# Binding an acidic helix and strand of TusB with a nanobody

The target is TusB, a sulfurtransferase complex subunit from Acinetobacter qingfengensis. The site mixes a cluster of acidic side chains with an arginine, hydrophobic groups and exposed backbone. A binder has to replace the water around these polar groups with suitable partners while fitting the greasy surface between them.

Target sequence: MQNFDQLFILQCNYHRITKMLDELTAIAEHTAQIVLIEDAVFALNHPKIAAFKNIAILSSDAHLLSTPIESTVRYIDYDELADFIAHAKKVITWK

Starting nanobody: QVQLQESGGGLVQAGGSLRLSCAASGSTLSDYGVGWYRQAPGKEREFVAGISYYGSTRYADSVKGRFTISRDNDTVYLQMNSLKPEDTAVYYCAASRVSSSGSRGKYDYWGQGTQVTVSS

The two are predicted to dock like this:
Amino acid sequence: MQNFDQLFILQCNYHRITKMLDELTAIAEHTAQIVLIEDAVFALNHPKIAAFKNIAILSSDAHLLSTPIESTVRYIDYDELADFIAHAKKVITWK
Amino acid sequence: QVQLQESGGGLVQAGGSLRLSCAASGSTLSDYGVGWYRQAPGKEREFVAGISYYGSTRYADSVKGRFTISRDNDTVYLQMNSLKPEDTAVYYCAASRVSSSGSRGKYDYWGQGTQVTVSS
């Protein structure tokens, strides 16, 4: 199992995405593992997401996106998310 | 499209070992979550082991400590040690673009299966 120094779980409402990304870029390393949940999946459309190379979305929320997702974004399920949390040094949830 | 092929099944005496392999024809499994399932005659198909894209692993309680799932670039393996007659089943490899190691994973692609028979 891959270990993570930083895991960010992002689950904000749609209209808070820009504020969330502003705060994320101020505190997160570029190598942080990012998980997008619920409306936060729309962050994929925001230019600031390009600063991060490890982006996953919860597959149950993929239906919210109207366009195909880039191949560099990974789909995960809840079992994988639980494993991420268990193997992370720091877990930060942004709501 | 992904077509999965299992190999390494056969007849073995109790206490013996087998190593199953799963590969995709014309493609690679490196981007997939992969699971092994088994089905004995008259029983429902059951989860055996899984490995995610991120290398997370899970095992059914009945095989923990005896079976090991692993992967290299293109192939997923199931090393089966200390085999028992109750391990006799057809073993299926399954794959999904959703990264999962768990028994609750939904797999889109399934192999045809390989028979494992453990005699006493």
């Amino acid at each position: 199992m891959q270990n993570f120094d930083q895991l960010f779980i992002l689950q904000c409402n749609y209209h808070r995405i820009t504020k969330m990304l502003d705060e994320l870029t101020a505190i997160a390393e570029h190598t942080a593992q990012i998980v997008l949940i619920e409306d936060a999946v729309f962050a994929l459309n925001h230019p600031k997401i390009a600063a991060f190379k490890n982006i996953a979305i919860l597959s149950s929320d993929a239906h919210l996106l109207s366009t195909p997702i880039e191949s560099t974004v990974r789909y995960i399920d809840y079992d994988e998310l639980a494993d991420f949390i268990a193997h992370a040094k720091k877990v930060i949830t942004w709501k | 499209q992904v077509q999965l092929q299992e190999s390494g099944g056969g007849l073995v005496q109790a206490g013996g070992s087998l190593r199953l392999s799963c590969a995709a024809s014309g493609s690679t499994l490196s981007d997939y979550g992969v699971g092994w399932y088994r089905q004995a005659p008259g029983k429902e198909r059951e989860f055996v082991a899984g490995i995610s894209y991120y290398g997370s692993t899970r095992y059914a309680d009945s095989v923990k400590g005896r079976f090991t799932i692993s992967r290299d670039n293109d192939t997923v393996y199931l090393q089966m040690n200390s085999l028992k007659p109750e391990d006799t089943a057809v073993y299926y490899c399954a794959a999904s673009r959703v990264s999962s190691s768990g028994s609750r994973g939904k797999y889109d692609y399934w192999g045809q299966g390989t028979q494992v028979t453990v005699s006493s």

All structures here, and all gains, losses and ties, are computational estimates rather than measurements. Numbering runs sequentially along each chain, not by an antibody scheme.

At the start, the binder's CDR1 and CDR2 meet target R74, and CDR2 also reaches the target's N-terminus and helix residues E80, D83 and F84. CDR3 follows the target from Y75 to E80. Each design modifies the running best, and every replacement is in the binder.

## 1. D31N/S52Q

D31N/S52Q is predicted to reduce affinity sharply. No reliable pose emerges. D31N removes the charge that pairs with target R74, while S52Q lengthens the side chain that hydrogen-bonds to target E80. Either could contribute, and the starting nanobody remains the running best.

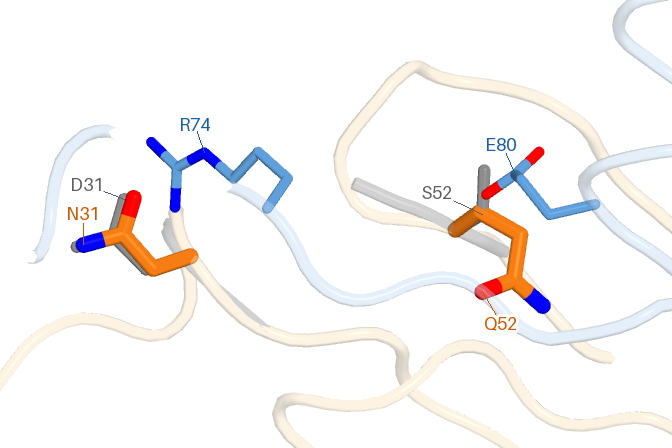
D31N/S52Q overlaid on the earlier pose near target R74 and E80, with old side chains gray, new ones orange and target residues blue. The close-ups each come from a single predicted structure, whose polar contacts are dashed; the text goes by what most predictions agree on, which may be fewer bonds.

## 2. G55L

The G55L variant is predicted to associate more readily than the running best. In CDR2, G55 only grazes target M1, whereas L55 makes a backbone-to-backbone hydrogen bond with it. Leucine is less flexible than glycine and may steady the loop. G55L is carried forward.

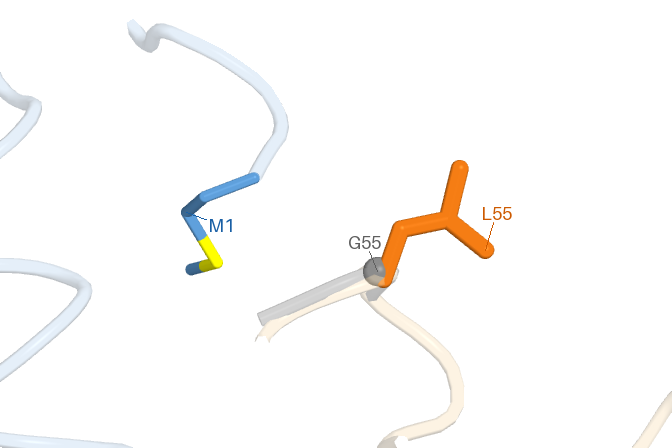
G55L beside target M1.

## 3. R58K

With R58K, the modelled complex seems about as tightly bound. Lysine keeps this CDR2 position's salt bridge to target D83, suggesting that either positive side chain serves. The running best retains R58.

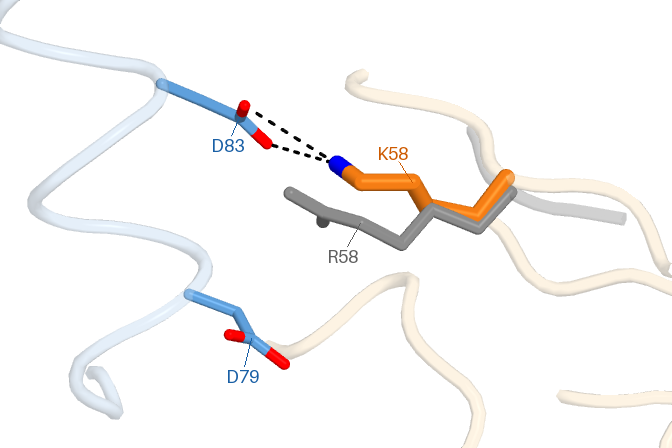
R58K with target D79 and D83.

## 4. G102R/R104V

G102R/R104V seems to hurt predicted binding. In CDR3, V104 gives up the salt bridge to target D79, and R102 merely brushes that residue, as glycine did. Binder S56 also stops packing against target D83. Relocating the positive charge apparently fails to replace the ion pair, and neither replacement is kept.

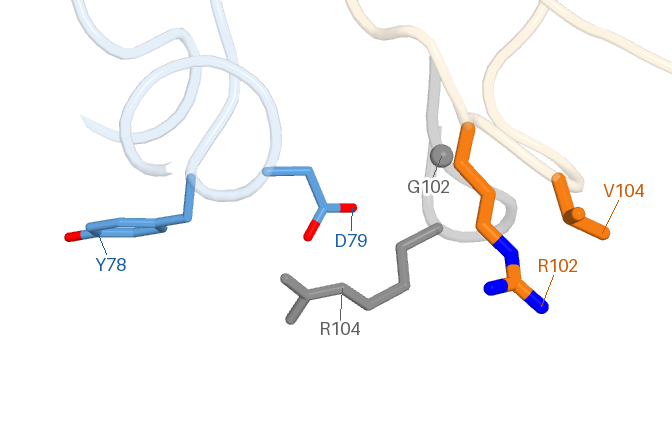
G102R/R104V near target Y78 and D79.

## 5. S100E/G105S

S100E/G105S greatly reduces computed affinity. The variant has no dependable pose. Both positions lie in CDR3 near target D77, which S100 hydrogen-bonds and G105 scarcely reaches. Glutamate could repel that aspartate, though losing the glycine may also strain the loop. Both are dropped.

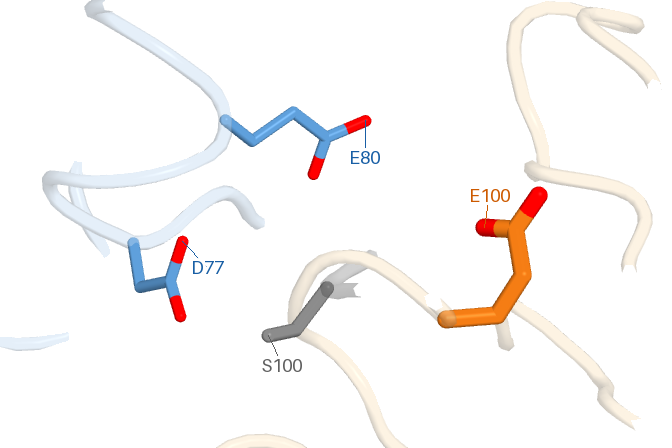
S100E near target D77 and E80.

## 6. S56Y/R104L

The S56Y/R104L variant is expected to associate about as readily as the running best. S56 hydrogen-bonds to target D83. Y56 instead spreads over target M1, Q2, E80, D83, F84 and H87 and hydrogen-bonds to the Q2 backbone, while binder R58 gains a bond to the target D79 backbone.

Meanwhile, L104 packs against D79 without a salt bridge, and binder Y54 and L55 lose their contacts with M1. Gains and losses may cancel, and the pair is not adopted.

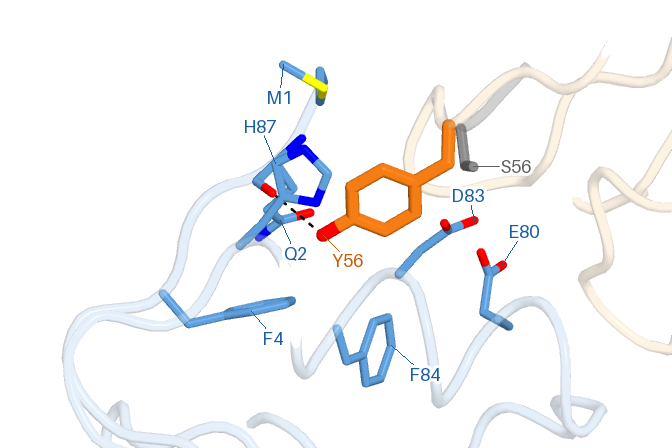
S56Y among target M1, Q2, F4, E80, D83, F84 and H87.

## 7. Y54W

With Y54W, the modelled complex seems far more loosely bound. Both CDR2 rings pack against target R74, E80 and F84. Tryptophan adds target F4 and I76 but loses the M1 contact and the backbone hydrogen bond to Q2. The larger ring probably displaces the loop from the target's N-terminus, so Y54 stays.

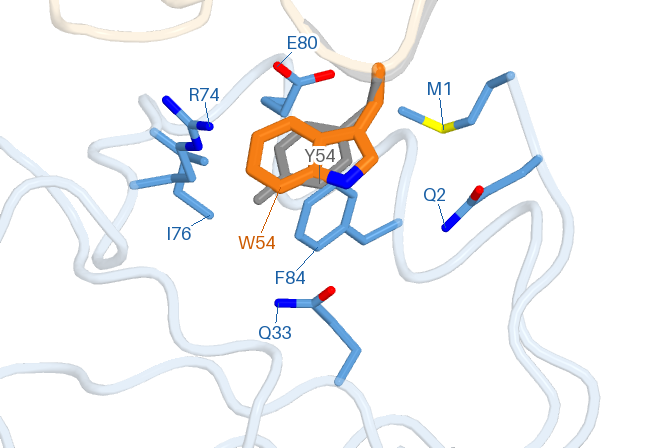
Y54W among target M1, Q2, R74, I76, E80 and F84.

## 8. S103A

S103A seems neutral for predicted binding. Neither side chain makes a lasting target contact from this CDR3 position, so the hydroxyl appears dispensable. The running best is unchanged.

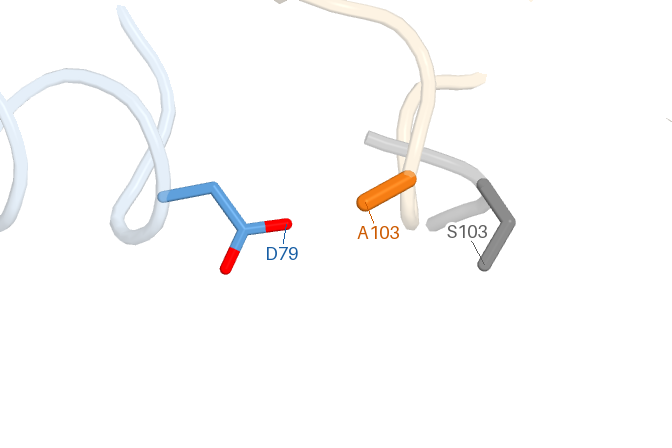
S103A near target D79.

## 9. L55G/R58K/R97E

L55G/R58K/R97E reduces predicted affinity. The contacts do not explain why. G55 keeps the backbone bond to target M1, K58 still pairs with target D83, and binder Y54 gains packing on target I76. In CDR3, E97 removes a like-charge approach to target R74 but only skims Y75. Undoing G55L may contribute, and the set is discarded.

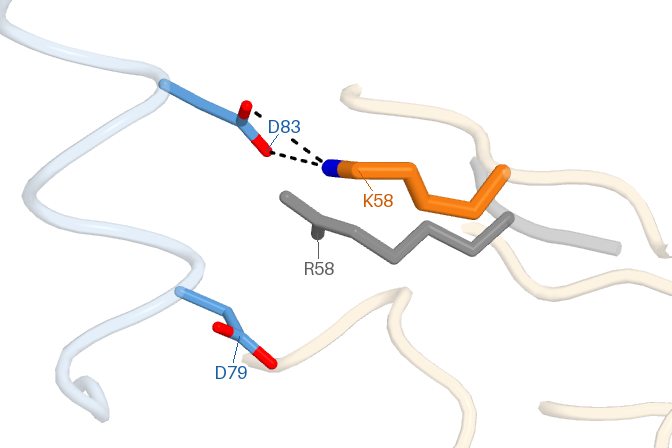
R58K alongside target D79 and D83.

## 10. R58K/R97E/V98R

The R58K/R97E/V98R variant is predicted to associate much less readily. No convincing pose is found. V98 in CDR3 packs against target S59, Y75, I76 and D77, where a long, charged arginine may fit poorly. R58K is neutral alone, but R97E remains a possible cause. None is retained.

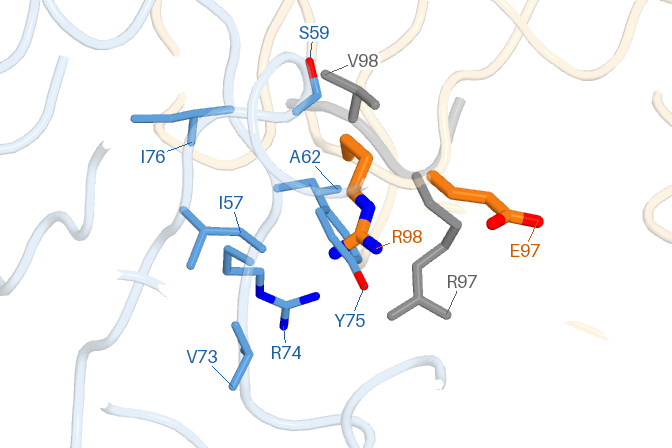
V98R and R97E overlaid on the earlier pose near target S59, R74, Y75 and I76.

## 11. D31E/S99D

With D31E/S99D, the modelled complex seems much more loosely bound. Its pose is uncertain. D31E lengthens the partner of target R74 but preserves its charge. S99 in CDR3 bonds backbone-to-backbone with target Y75 and hydrogen-bonds to E80, so aspartate there could set one carboxylate against another. The pair is dropped.

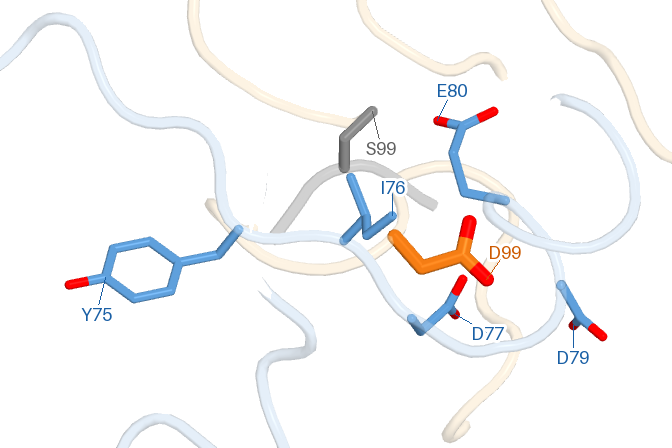
S99D overlaid on the earlier pose near target Y75, D77, D79 and E80.

## 12. S52N/S100K

S52N/S100K seems to hurt predicted binding severely. The model cannot place the variant reliably. The original serines hydrogen-bond to target E80 and D77, respectively. Designs containing either glutamate or lysine at position 100 fare badly, hinting that size matters beyond charge, although each has a second replacement. Both serines stay.

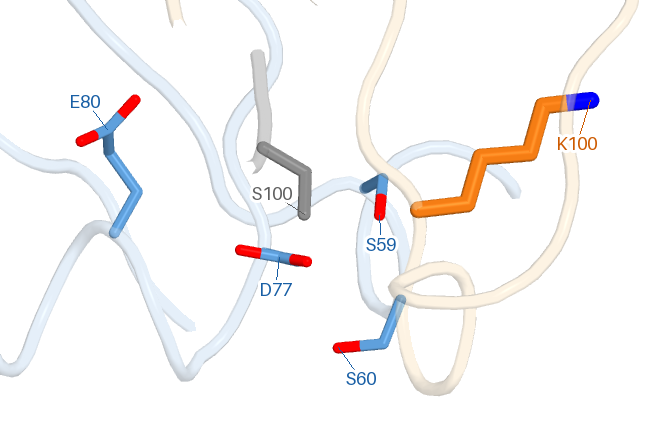
S100K overlaid on the earlier pose near target S59, S60, D77 and E80.

## 13. D31G/L55V/G102S

D31G/L55V/G102S enhances predicted affinity. S102 hydrogen-bonds to and packs against target D79, which glycine hardly reaches, and V55 preserves the backbone bond to target M1. G31 surrenders the salt bridge to target R74, but binder S30 now hydrogen-bonds to that arginine and binder R97 no longer sits close to it. The new hydroxyl plausibly helps, though its effect is not isolated. All three are carried forward.

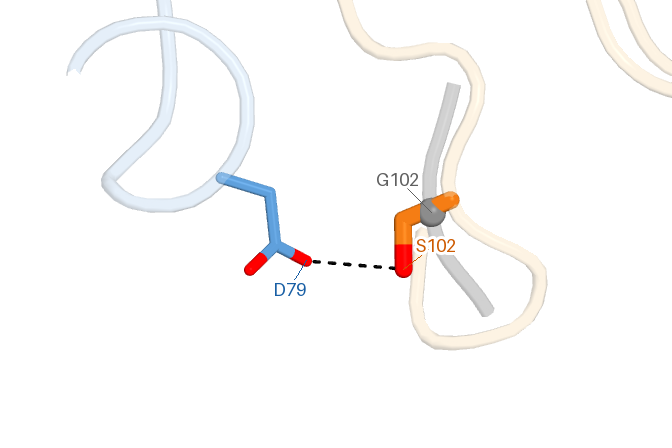
G102S beside target D79.

## 14. Y54T/V98Y

The Y54T/V98Y variant is expected to associate far less readily than the running best. No trustworthy pose results. Threonine probably cannot cover target R74, E80 and F84 as Y54 does, while tyrosine may crowd the space V98 fills beside target Y75 and I76. Neither is kept.

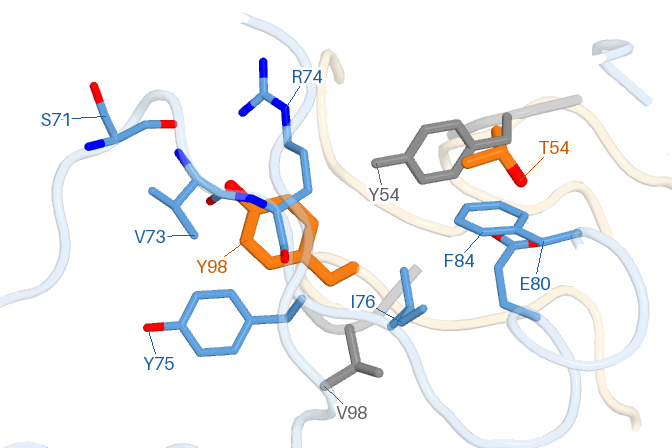
Y54T/V98Y overlaid on the earlier pose near target R74, Y75, I76, E80 and F84.

## 15. G31D/S56Y

With G31D/S56Y, the modelled complex seems more tightly bound. D31 restores packing and a salt bridge with target R74, while binder S30 loses its hydrogen bond there. Y56 again trades serine's bond to target D83 for broad packing from the N-terminus to F84 and H87, plus a bond to the Q2 backbone. Unlike in design 6, binder R104 is retained, which may let the extra packing pay off, though other positions differ too. Both replacements enter the running best.

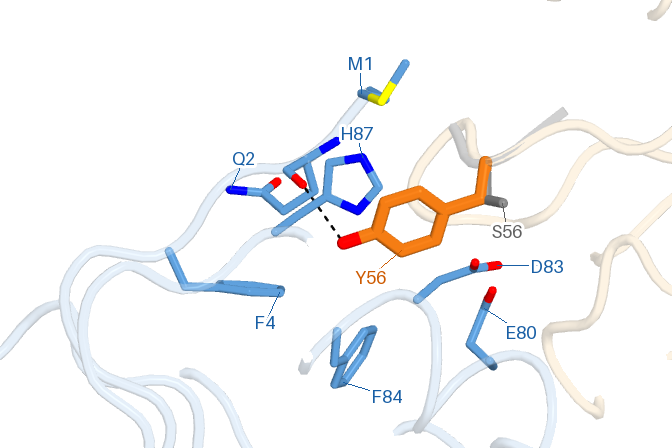
S56Y with target M1, Q2, F4, E80, D83, F84 and H87.

## 16. S100P/R104K

S100P/R104K seems very harmful to predicted binding. The variant lacks a credible pose. Proline removes the hydroxyl that bonds to target D77 and constrains the CDR3 backbone. Lysine could in principle still pair with target D79, making S100P the likelier cause. Both are dropped.

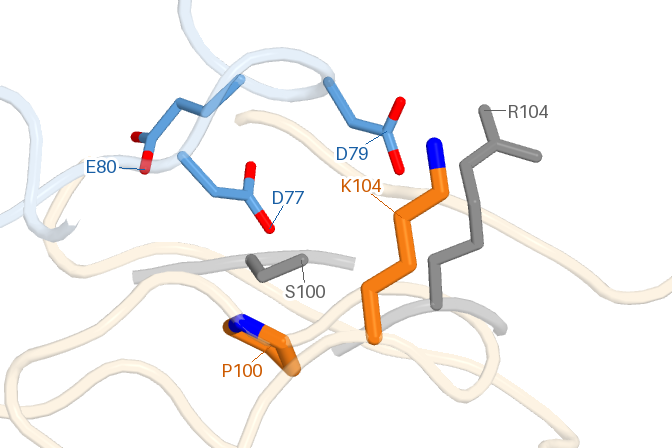
S100P/R104K near target D77, D79 and E80.

## 17. D31G/S52R/R104L

D31G/S52R/R104L sharply reduces computed affinity. No pose is well supported. G31 and L104 remove the salt bridges to target R74 and D79, though each is tolerated in an earlier combination. Arginine may be too bulky where S52 meets target E80, despite the complementary charge. The running best stands.

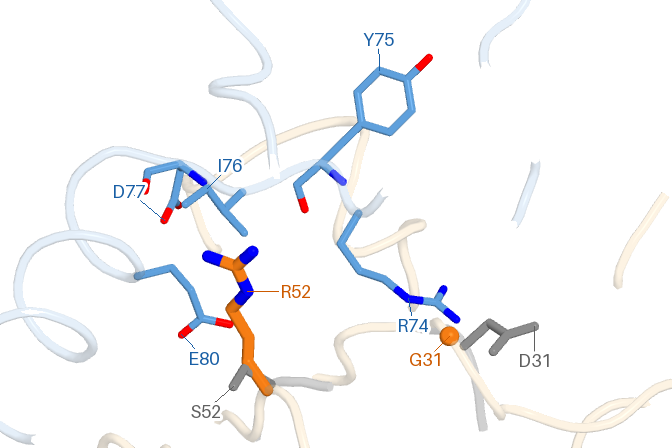
S52R and D31G overlaid on the earlier pose near target R74, D77 and E80.

## The best design and what the target wants

Design 15 is the best overall, differing from the start by G55V/S56Y/G102S. It is predicted to bind far better than the starting nanobody, with a confidently modelled interface.

Final sequence: QVQLQESGGGLVQAGGSLRLSCAASGSTLSDYGVGWYRQAPGKEREFVAGISYYVYTRYADSVKGRFTISRDNDTVYLQMNSLKPEDTAVYYCAASRVSSSSSRGKYDYWGQGTQVTVSS

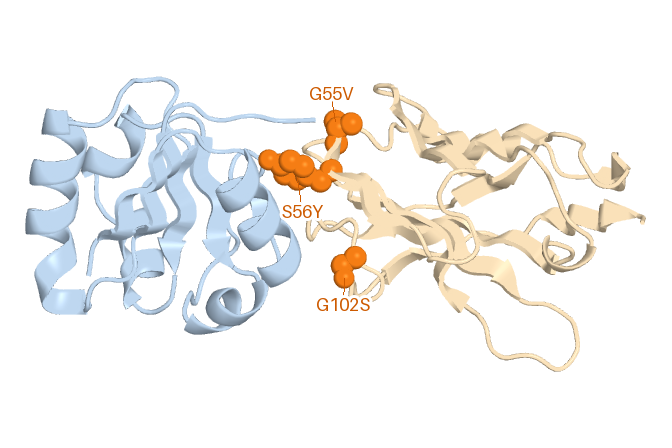
The whole final complex, with the target pale blue, the binder pale orange and side chains that differ from the start as orange spheres.

The predictions favor small hydroxyl side chains against the target's acidic cluster: binder S52 and S99 at E80, S100 at D77 and S102 at D79. They also favor complementary charges around it, with arginine or lysine at binder position 58 facing D83, R104 facing D79 and, less strictly, D31 facing R74.

For packing, they favor binder Y53 against target R74, Y54 and Y56 between the target's N-terminus and helix, and compact V98 against target Y75 and I76. Leucine or valine suits binder position 55, and backbone bonds to target Q2 and Y75 appear worth preserving.

The clearest thing to avoid is tryptophan at binder position 54. Designs that replace S52, V98, S99 or S100 are also all predicted to bind much worse, although each carries other replacements that may share the blame.